Researcher: The target is a PAAR domain-containing protein from Acinetobacter, possibly just one domain of it, and the starting design is a 91-residue helical minibinder.

Target: MSLPIIVEGDLTTTGGRLIPSQTARKSNGKNIIVLGDKFFCPICKKIGSTVQASSLQFCNSIGVVYHGCKVQCGCPGNHIVMSTQSVDLT

Starting design: MKELIEFVRELREKLKKNSSLRIIILNIIYMIEQMGLDEEYKEIKEIFEYLYEKRYRIDDASKEEKKEVEKKMKEILEILEKVYEEEEANN

Co-folded model of the target and the binder:
Amino acid sequence: MSLPIIVEGDLTTTGGRLIPSQTARKSNGKNIIVLGDKFFCPICKKIGSTVQASSLQFCNSIGVVYHGCKVQCGCPGNHIVMSTQSVDLT
Amino acid sequence: MKELIEFVRELREKLKKNSSLRIIILNIIYMIEQMGLDEEYKEIKEIFEYLYEKRYRIDDASKEEKKEVEKKMKEILEILEKVYEEEEANN
């Protein structure tokens, strides 16, 4: 079972909205998210980034981020990105 | 707020290097929306709404329209720097 790819506007578990850095690959008309892409965390009020990505799929030689990949911001604990499409996976 | 000024400076560099306007628009509007700046500042709100409308249409826009969007992006970045300075002075 493969996990959905994260795209622009998808949220972290703390409510941060992912901001894309690449235009070369899109999913459903939205830019995909890669390793190192940024978001503003509304909880800790700091800019965070994606810190985990696929080792198998790349965009411009940068790993593609998928549902459940880890992010880092100023909040304590482990946080991840969530695909909007994951709402349909139940 | 210090992260805002770093973010603004990065976006200014992207504009100078002819990065995708769509990427820059998404960065600006997401940051403004998440921070609620469009609700606090009328001048920001006016430019935010203009850019928000353009966010997915800019890839197909004319050269003249793209130049106007670039102008608006430069204006909003200047306003954001000013907001940062005012908030630092009040704290």

How does the binder sit?

Modeller: The structures and binding effects are all predictions, so they may be mistaken. The binder's first helix rests on target Lys46 and Ile47. Its second helix runs from a salt bridge with target Glu8, across Ile19, to Phe40.

Researcher: Take E3A, I23L, Y30W and Y56R. Binder Glu3 touches target Lys46 and Ile47; Ile23 meets Pro20, Gln22 and Thr23; Tyr30 covers Gly9, Arg17 and Ile19; and Tyr56 grazes Glu8 and Lys30.

Modeller: Predicted binding is reduced. No reliable pose emerges, so no single mutation can be blamed.

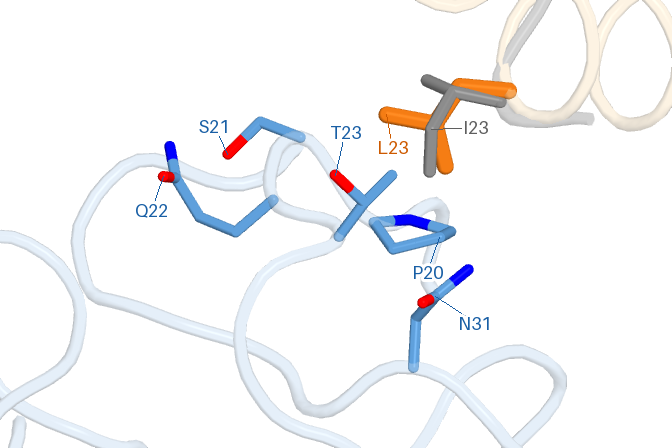
I23L near target Pro20, Gln22 and Thr23, with the old side chain gray, the new one orange and target residues blue. Here and below, any dashes link polar atoms that lie close in one sampled model; the discussion ignores those that don't recur across predictions.

Researcher: What about M31W alone? The methionine lies against target Ile47.

Modeller: It is predicted to destabilize the complex, leaving the binder's placement uncertain. A rigid indole may not fit where flexible methionine does.

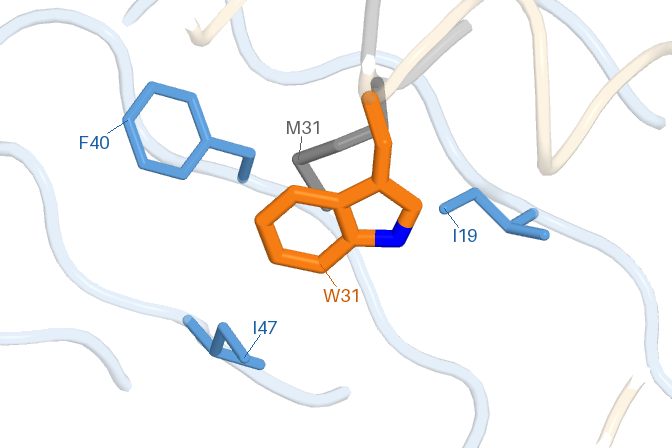
M31W with target Ile19, Phe40 and Ile47.

Researcher: And R12K, Q34F, D38S and Y84F? Of these, only Gln34 steadily touches the target, at Phe40.

Modeller: Predicted binding is essentially unchanged. Binder Phe34 reaches target Phe40, Cys41 and Lys45, but binder Met35 loses Phe40, perhaps cancelling any gain.

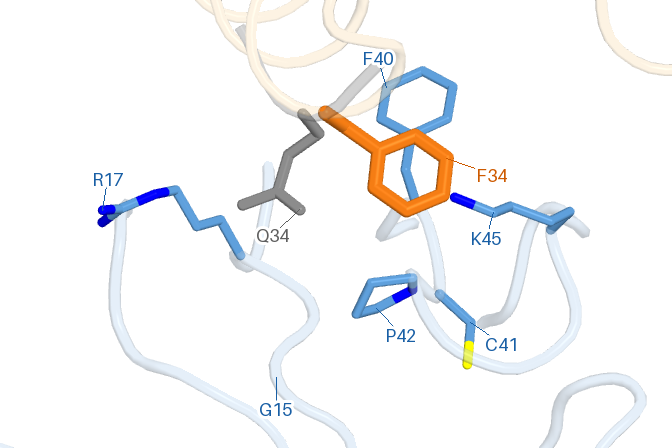
Q34F beside target Phe40, Cys41 and Lys45.

Researcher: Consider R22Y with Q34A. Binder Arg22 forms the salt bridge with target Glu8 and a hydrogen bond to the Gly29 backbone, while Gln34 leans on Phe40.

Modeller: The pair is predicted to stabilize the complex and becomes the best design so far. Tyr22 hydrogen-bonds to and lies against target Glu8, and Ala34 fits against Phe40 and Pro42. Binder Leu26, Tyr30 and Met35 gain contacts too, so the second helix may seat better, though either mutation could be responsible.

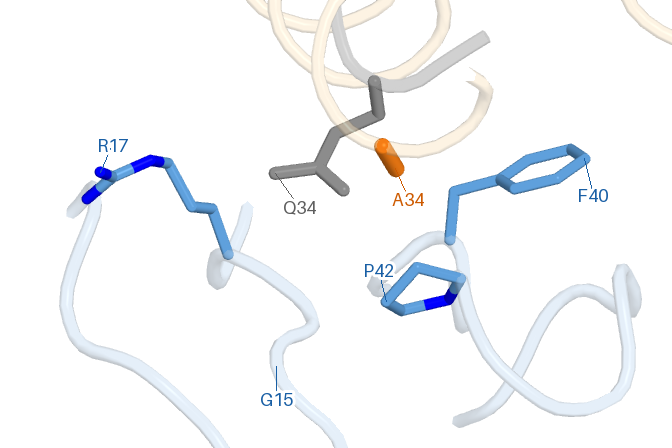
Q34A facing target Phe40 and Pro42.

Researcher: From there, what does A34I do to that contact with target Phe40 and Pro42?

Modeller: Predicted binding is reduced. Isoleucine touches the same residues, and the first helix gains contact with target Ile47, but binder Tyr30 loses target Leu18. Branching next to the backbone may disturb the helix's seating.

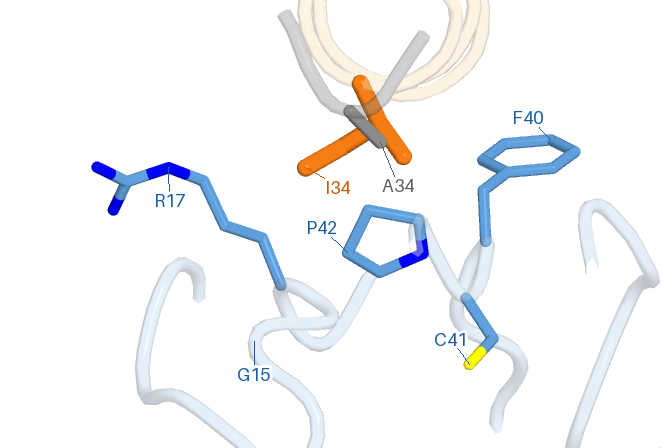
A34I against target Phe40 and Pro42.

Researcher: Suppose we combine E3D, F7T, Y22H and I23K. Binder Glu3 brushes target Lys46, Phe7 rests on Ile47, Tyr22 bonds to Glu8, and Ile23 meets Pro20, Ser21 and Thr23.

Modeller: Predicted binding is sharply reduced, with no dependable pose. Making nonpolar contacts polar on both helices is a plausible cause.

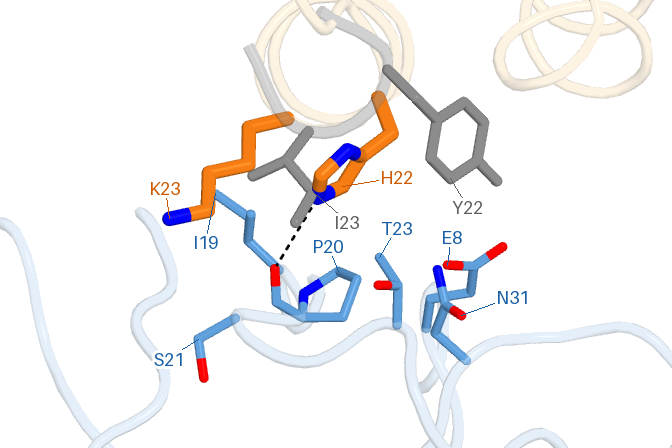
I23K and Y22H near target Glu8, Pro20, Ser21 and Thr23.

Researcher: How about E3L, L4F, Y30W and E33K? Binder Glu3 grazes target Lys46, Leu4 touches Phe40, Tyr30 covers Gly9 and Arg17 through Ile19, and Glu33 pairs with Arg17.

Modeller: These are predicted to destabilize the complex greatly, and the binder finds no clear position. Lysine facing target Arg17 could turn attraction into repulsion, but the other mutations may contribute.

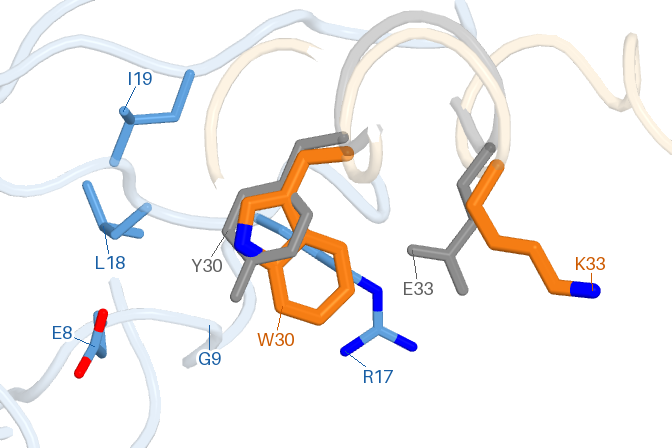
Y30W and E33K by target Gly9, Arg17, Leu18 and Ile19.

Researcher: And L4F with A34I? Both original residues touch target Phe40, and Ala34 also meets Pro42.

Modeller: Predicted binding is reduced. Binder Phe4 makes no steady contact. Ile34 keeps its partners, but Leu26 loses target Glu8, and Tyr30 loses Gly9 and Leu18. A34I is unfavorable alone, so the phenylalanine's share is unclear.

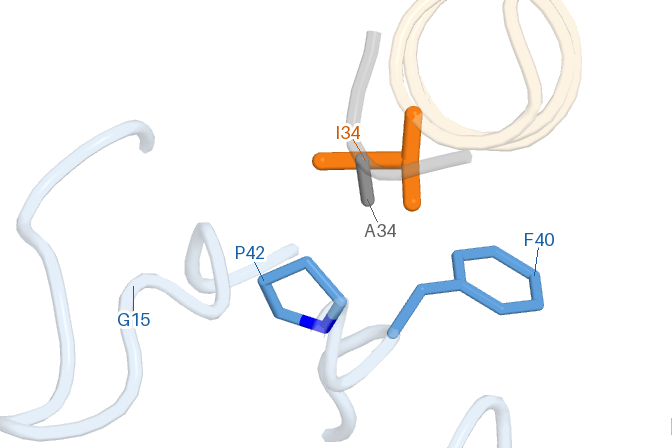
A34I with target Gly15, Phe40 and Pro42.

Researcher: What if that leucine on target Phe40 changes by itself, as L4Y?

Modeller: Predicted binding is improved, making this the best design so far. Tyr4 spreads across target Phe40, Lys45, Lys46 and Ile47 and hydrogen-bonds to the Lys45 backbone. Some second-helix contacts lapse, but the hydroxyl probably anchors the ring in a way phenylalanine cannot.

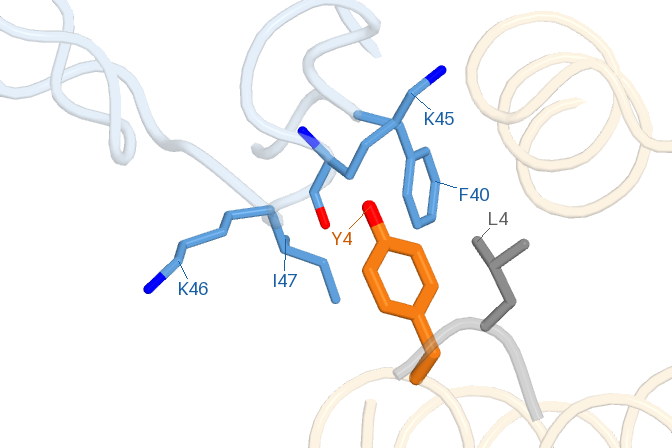
L4Y among target Phe40, Lys45, Lys46 and Ile47.

Researcher: Take M31V with A34V. Binder Met31 now sits on target Phe40, while Ala34 touches Phe40 and Pro42 and makes a backbone hydrogen bond to Lys45.

Modeller: The variant is predicted to destabilize the complex severely, and its pose is uncertain. Valine branches like isoleucine and suits helices poorly, and it may lack methionine's reach.

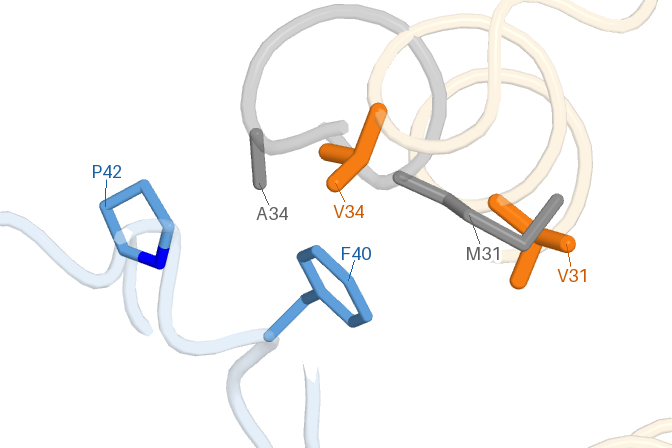
A34V and M31V near target Phe40 and Pro42.

Researcher: What of R12L, Y30D, A34H and E49D? Binder Tyr30 covers target Gly9, Arg17 and Ile19, and Ala34 meets Phe40, Pro42 and Lys45. The others have no steady contact.

Modeller: Predicted binding is about the same, though the binder shifts. Asp30 forms a salt bridge with target Arg17, His34 keeps alanine's contacts, and binder Glu10 pairs with target Lys38. Meanwhile Tyr22 loses target Glu8 and Tyr4 loses Phe40, so gains and losses may balance.

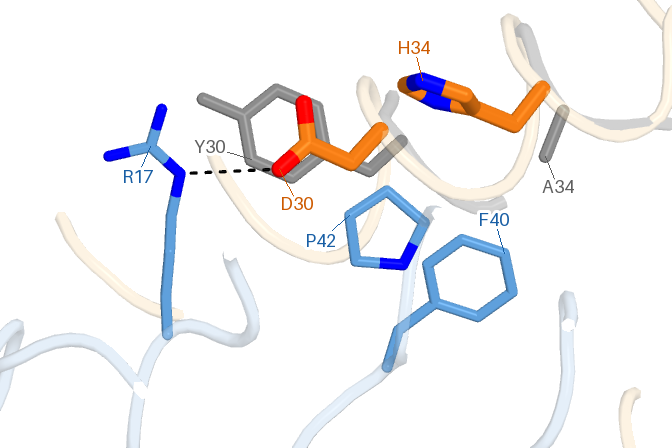
Y30D and A34H with target Arg17, Phe40 and Pro42, the old binder laid onto the new pose.

Researcher: And L26E? The leucine rests on target Glu8 and Pro20.

Modeller: Predicted binding is greatly reduced. Glu26 only skims target Glu8, the binder moves, and Tyr4, Tyr30 and Ala34 each lose contacts. Trading nonpolar packing for an acid beside another acid likely explains it.

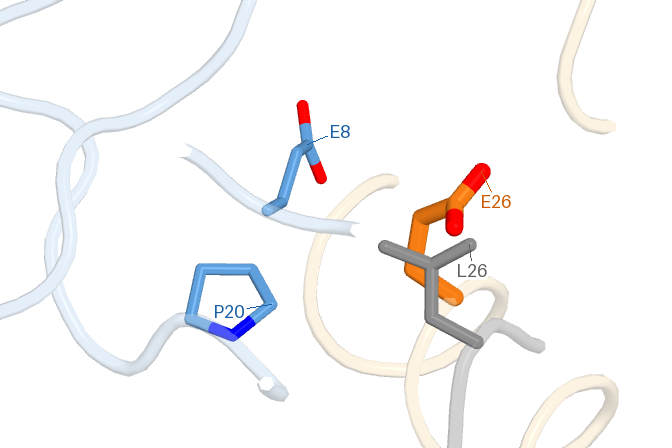
L26E next to target Glu8 and Pro20.

Researcher: Consider F7Y with R57K. Binder Phe7 lies on target Phe40 and Ile47, and Arg57 has no steady partner.

Modeller: They are predicted to stabilize the complex, and this becomes the best design so far. Tyr7 touches the same residues and Lys57 stays off the interface, so the contacts don't explain the gain.

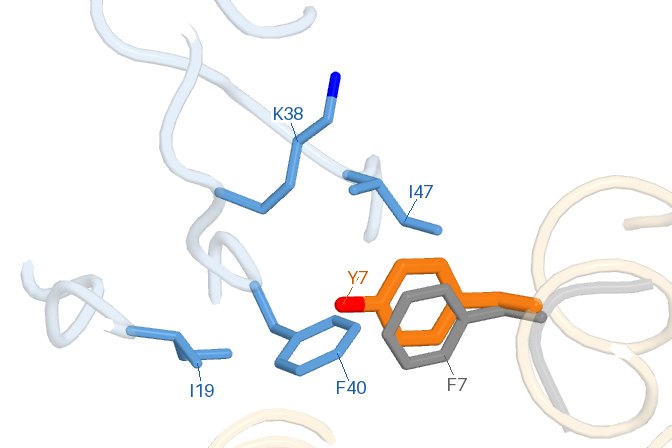
F7Y with target Ile19, Lys38, Phe40 and Ile47.

Researcher: How do Y4R, Y7F, Y30L and M31F fare? Binder Tyr4 spans target Phe40 and Lys45 through Ile47, Tyr7 meets Phe40 and Ile47, Tyr30 covers Gly9, Arg17 and Ile19, and Met31 touches Phe40.

Modeller: Predicted binding is much reduced, without a trustworthy pose. Arginine beside the target's lysines is one suspect, and the loss of Tyr30's broad ring is another.

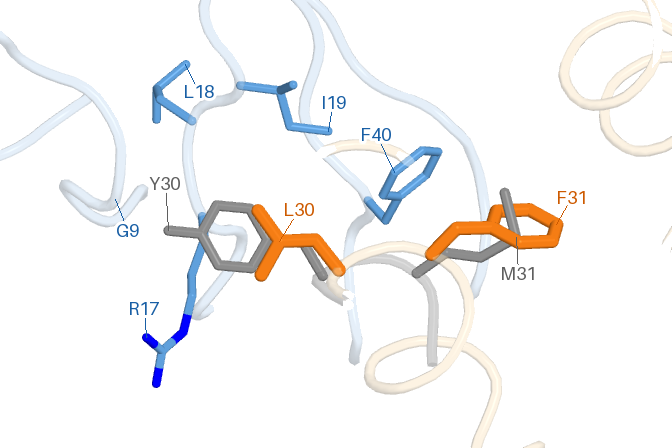
Y30L and M31F near target Gly9, Arg17, Ile19 and Phe40.

Researcher: What about Y7T, Y22F, I23L and N27S? Binder Tyr7 touches target Phe40 and Ile47, Tyr22 bonds to Glu8, Ile23 meets Thr23, and Asn27 rests on Ile19.

Modeller: This set is predicted to destabilize the complex. Thr7 loses target Ile47, Phe22 cannot hydrogen-bond to Glu8, and Ser27 hardly reaches Ile19. Those losses apparently outweigh Leu23 reaching target Pro20 and Tyr56 bonding to Glu8.

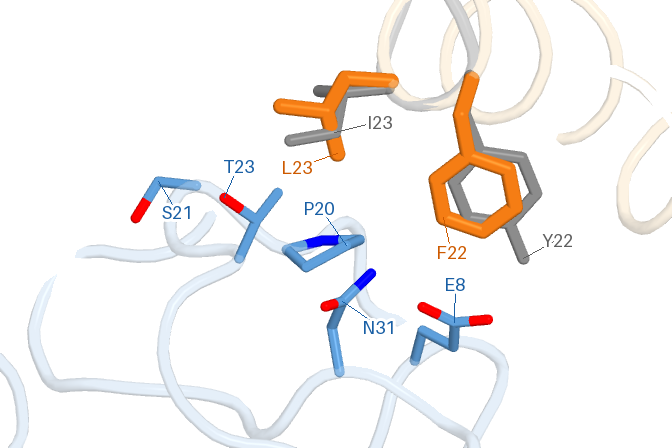
I23L and Y22F beside target Glu8, Pro20 and Thr23.

Researcher: And E3W with Y7I? Binder Glu3 touches target Lys46 and Ile47, bonding to the latter's backbone, and Tyr7 lies on Phe40 and Ile47.

Modeller: Predicted binding is reduced. Ile7 keeps both partners. Trp3 covers target Phe40 and Lys45 through Ile47 and bonds to the Lys45 backbone, while binder Tyr4 loses that bond and its hold on Phe40 and Lys45. The rings seem to compete for one spot.

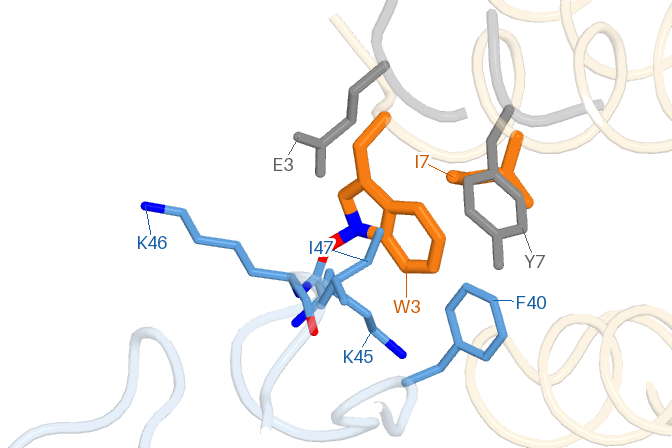
E3W and Y7I with target Phe40, Lys45, Lys46 and Ile47, the old binder laid onto the new pose.

Researcher: Take I25A, M35L, D38A and Y52R. Only Met35 steadily touches the target, at Lys45.

Modeller: Predicted binding is improved, and the mutations are kept. Leu35 stays on target Lys45, while binder Tyr30 gains Phe40 and Tyr4 loses Lys46. The other mutated positions remain off the interface, so the source of the gain is unclear.

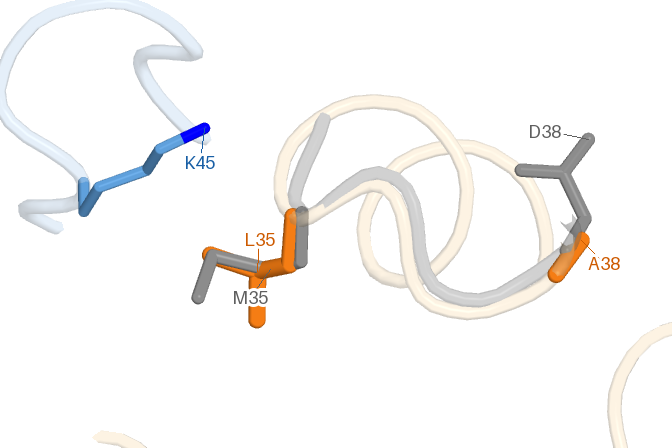
M35L against target Lys45.

Researcher: Which design is best overall?

Modeller: That one, carrying L4Y, F7Y, R22Y, I25A, Q34A, M35L, D38A, Y52R and R57K. Its predicted binding is greatly improved over the start, and the interface is modelled with confidence.

Final design: MKEYIEYVRELREKLKKNSSLYIIALNIIYMIEALGLAEEYKEIKEIFEYLREKRYKIDDASKEEKKEVEKKMKEILEILEKVYEEEEANN

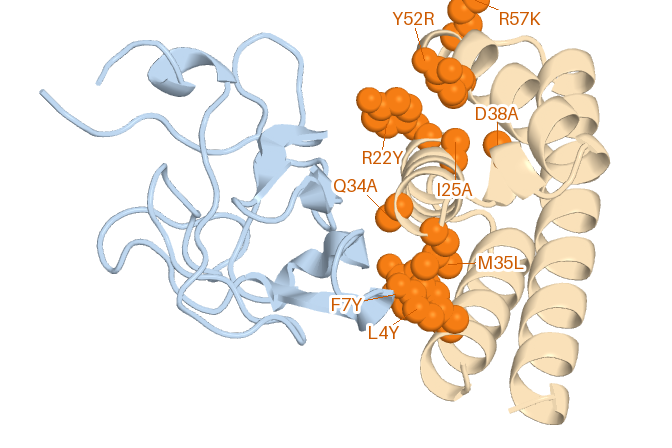
The final complex, with the target pale blue, the binder pale orange and side chains that differ from the start as orange spheres.

Researcher: So what does this target want from a binder?

Modeller: The predictions favor covering target Phe40 and Ile47, with binder Tyr4 also bonding to the Lys45 backbone, Tyr7 alongside and flexible Met31 on Phe40. Alanine suits binder position 34, beside target Pro42, although larger rings are tolerated in some combinations. Near target Glu8, the predictions favor a hydrogen-bonding Tyr22 and a nonpolar Leu26. At target Arg17, binder Tyr30 supplies packing and Glu33 the opposite charge.

The clearest things to avoid in the binder are an acid at 26, tryptophan at 31 and branching next to the backbone at 34. Positive charges at 4 or 33, and a large ring at 3 competing with Tyr4, also look unfavorable, though that evidence comes only from combined mutations.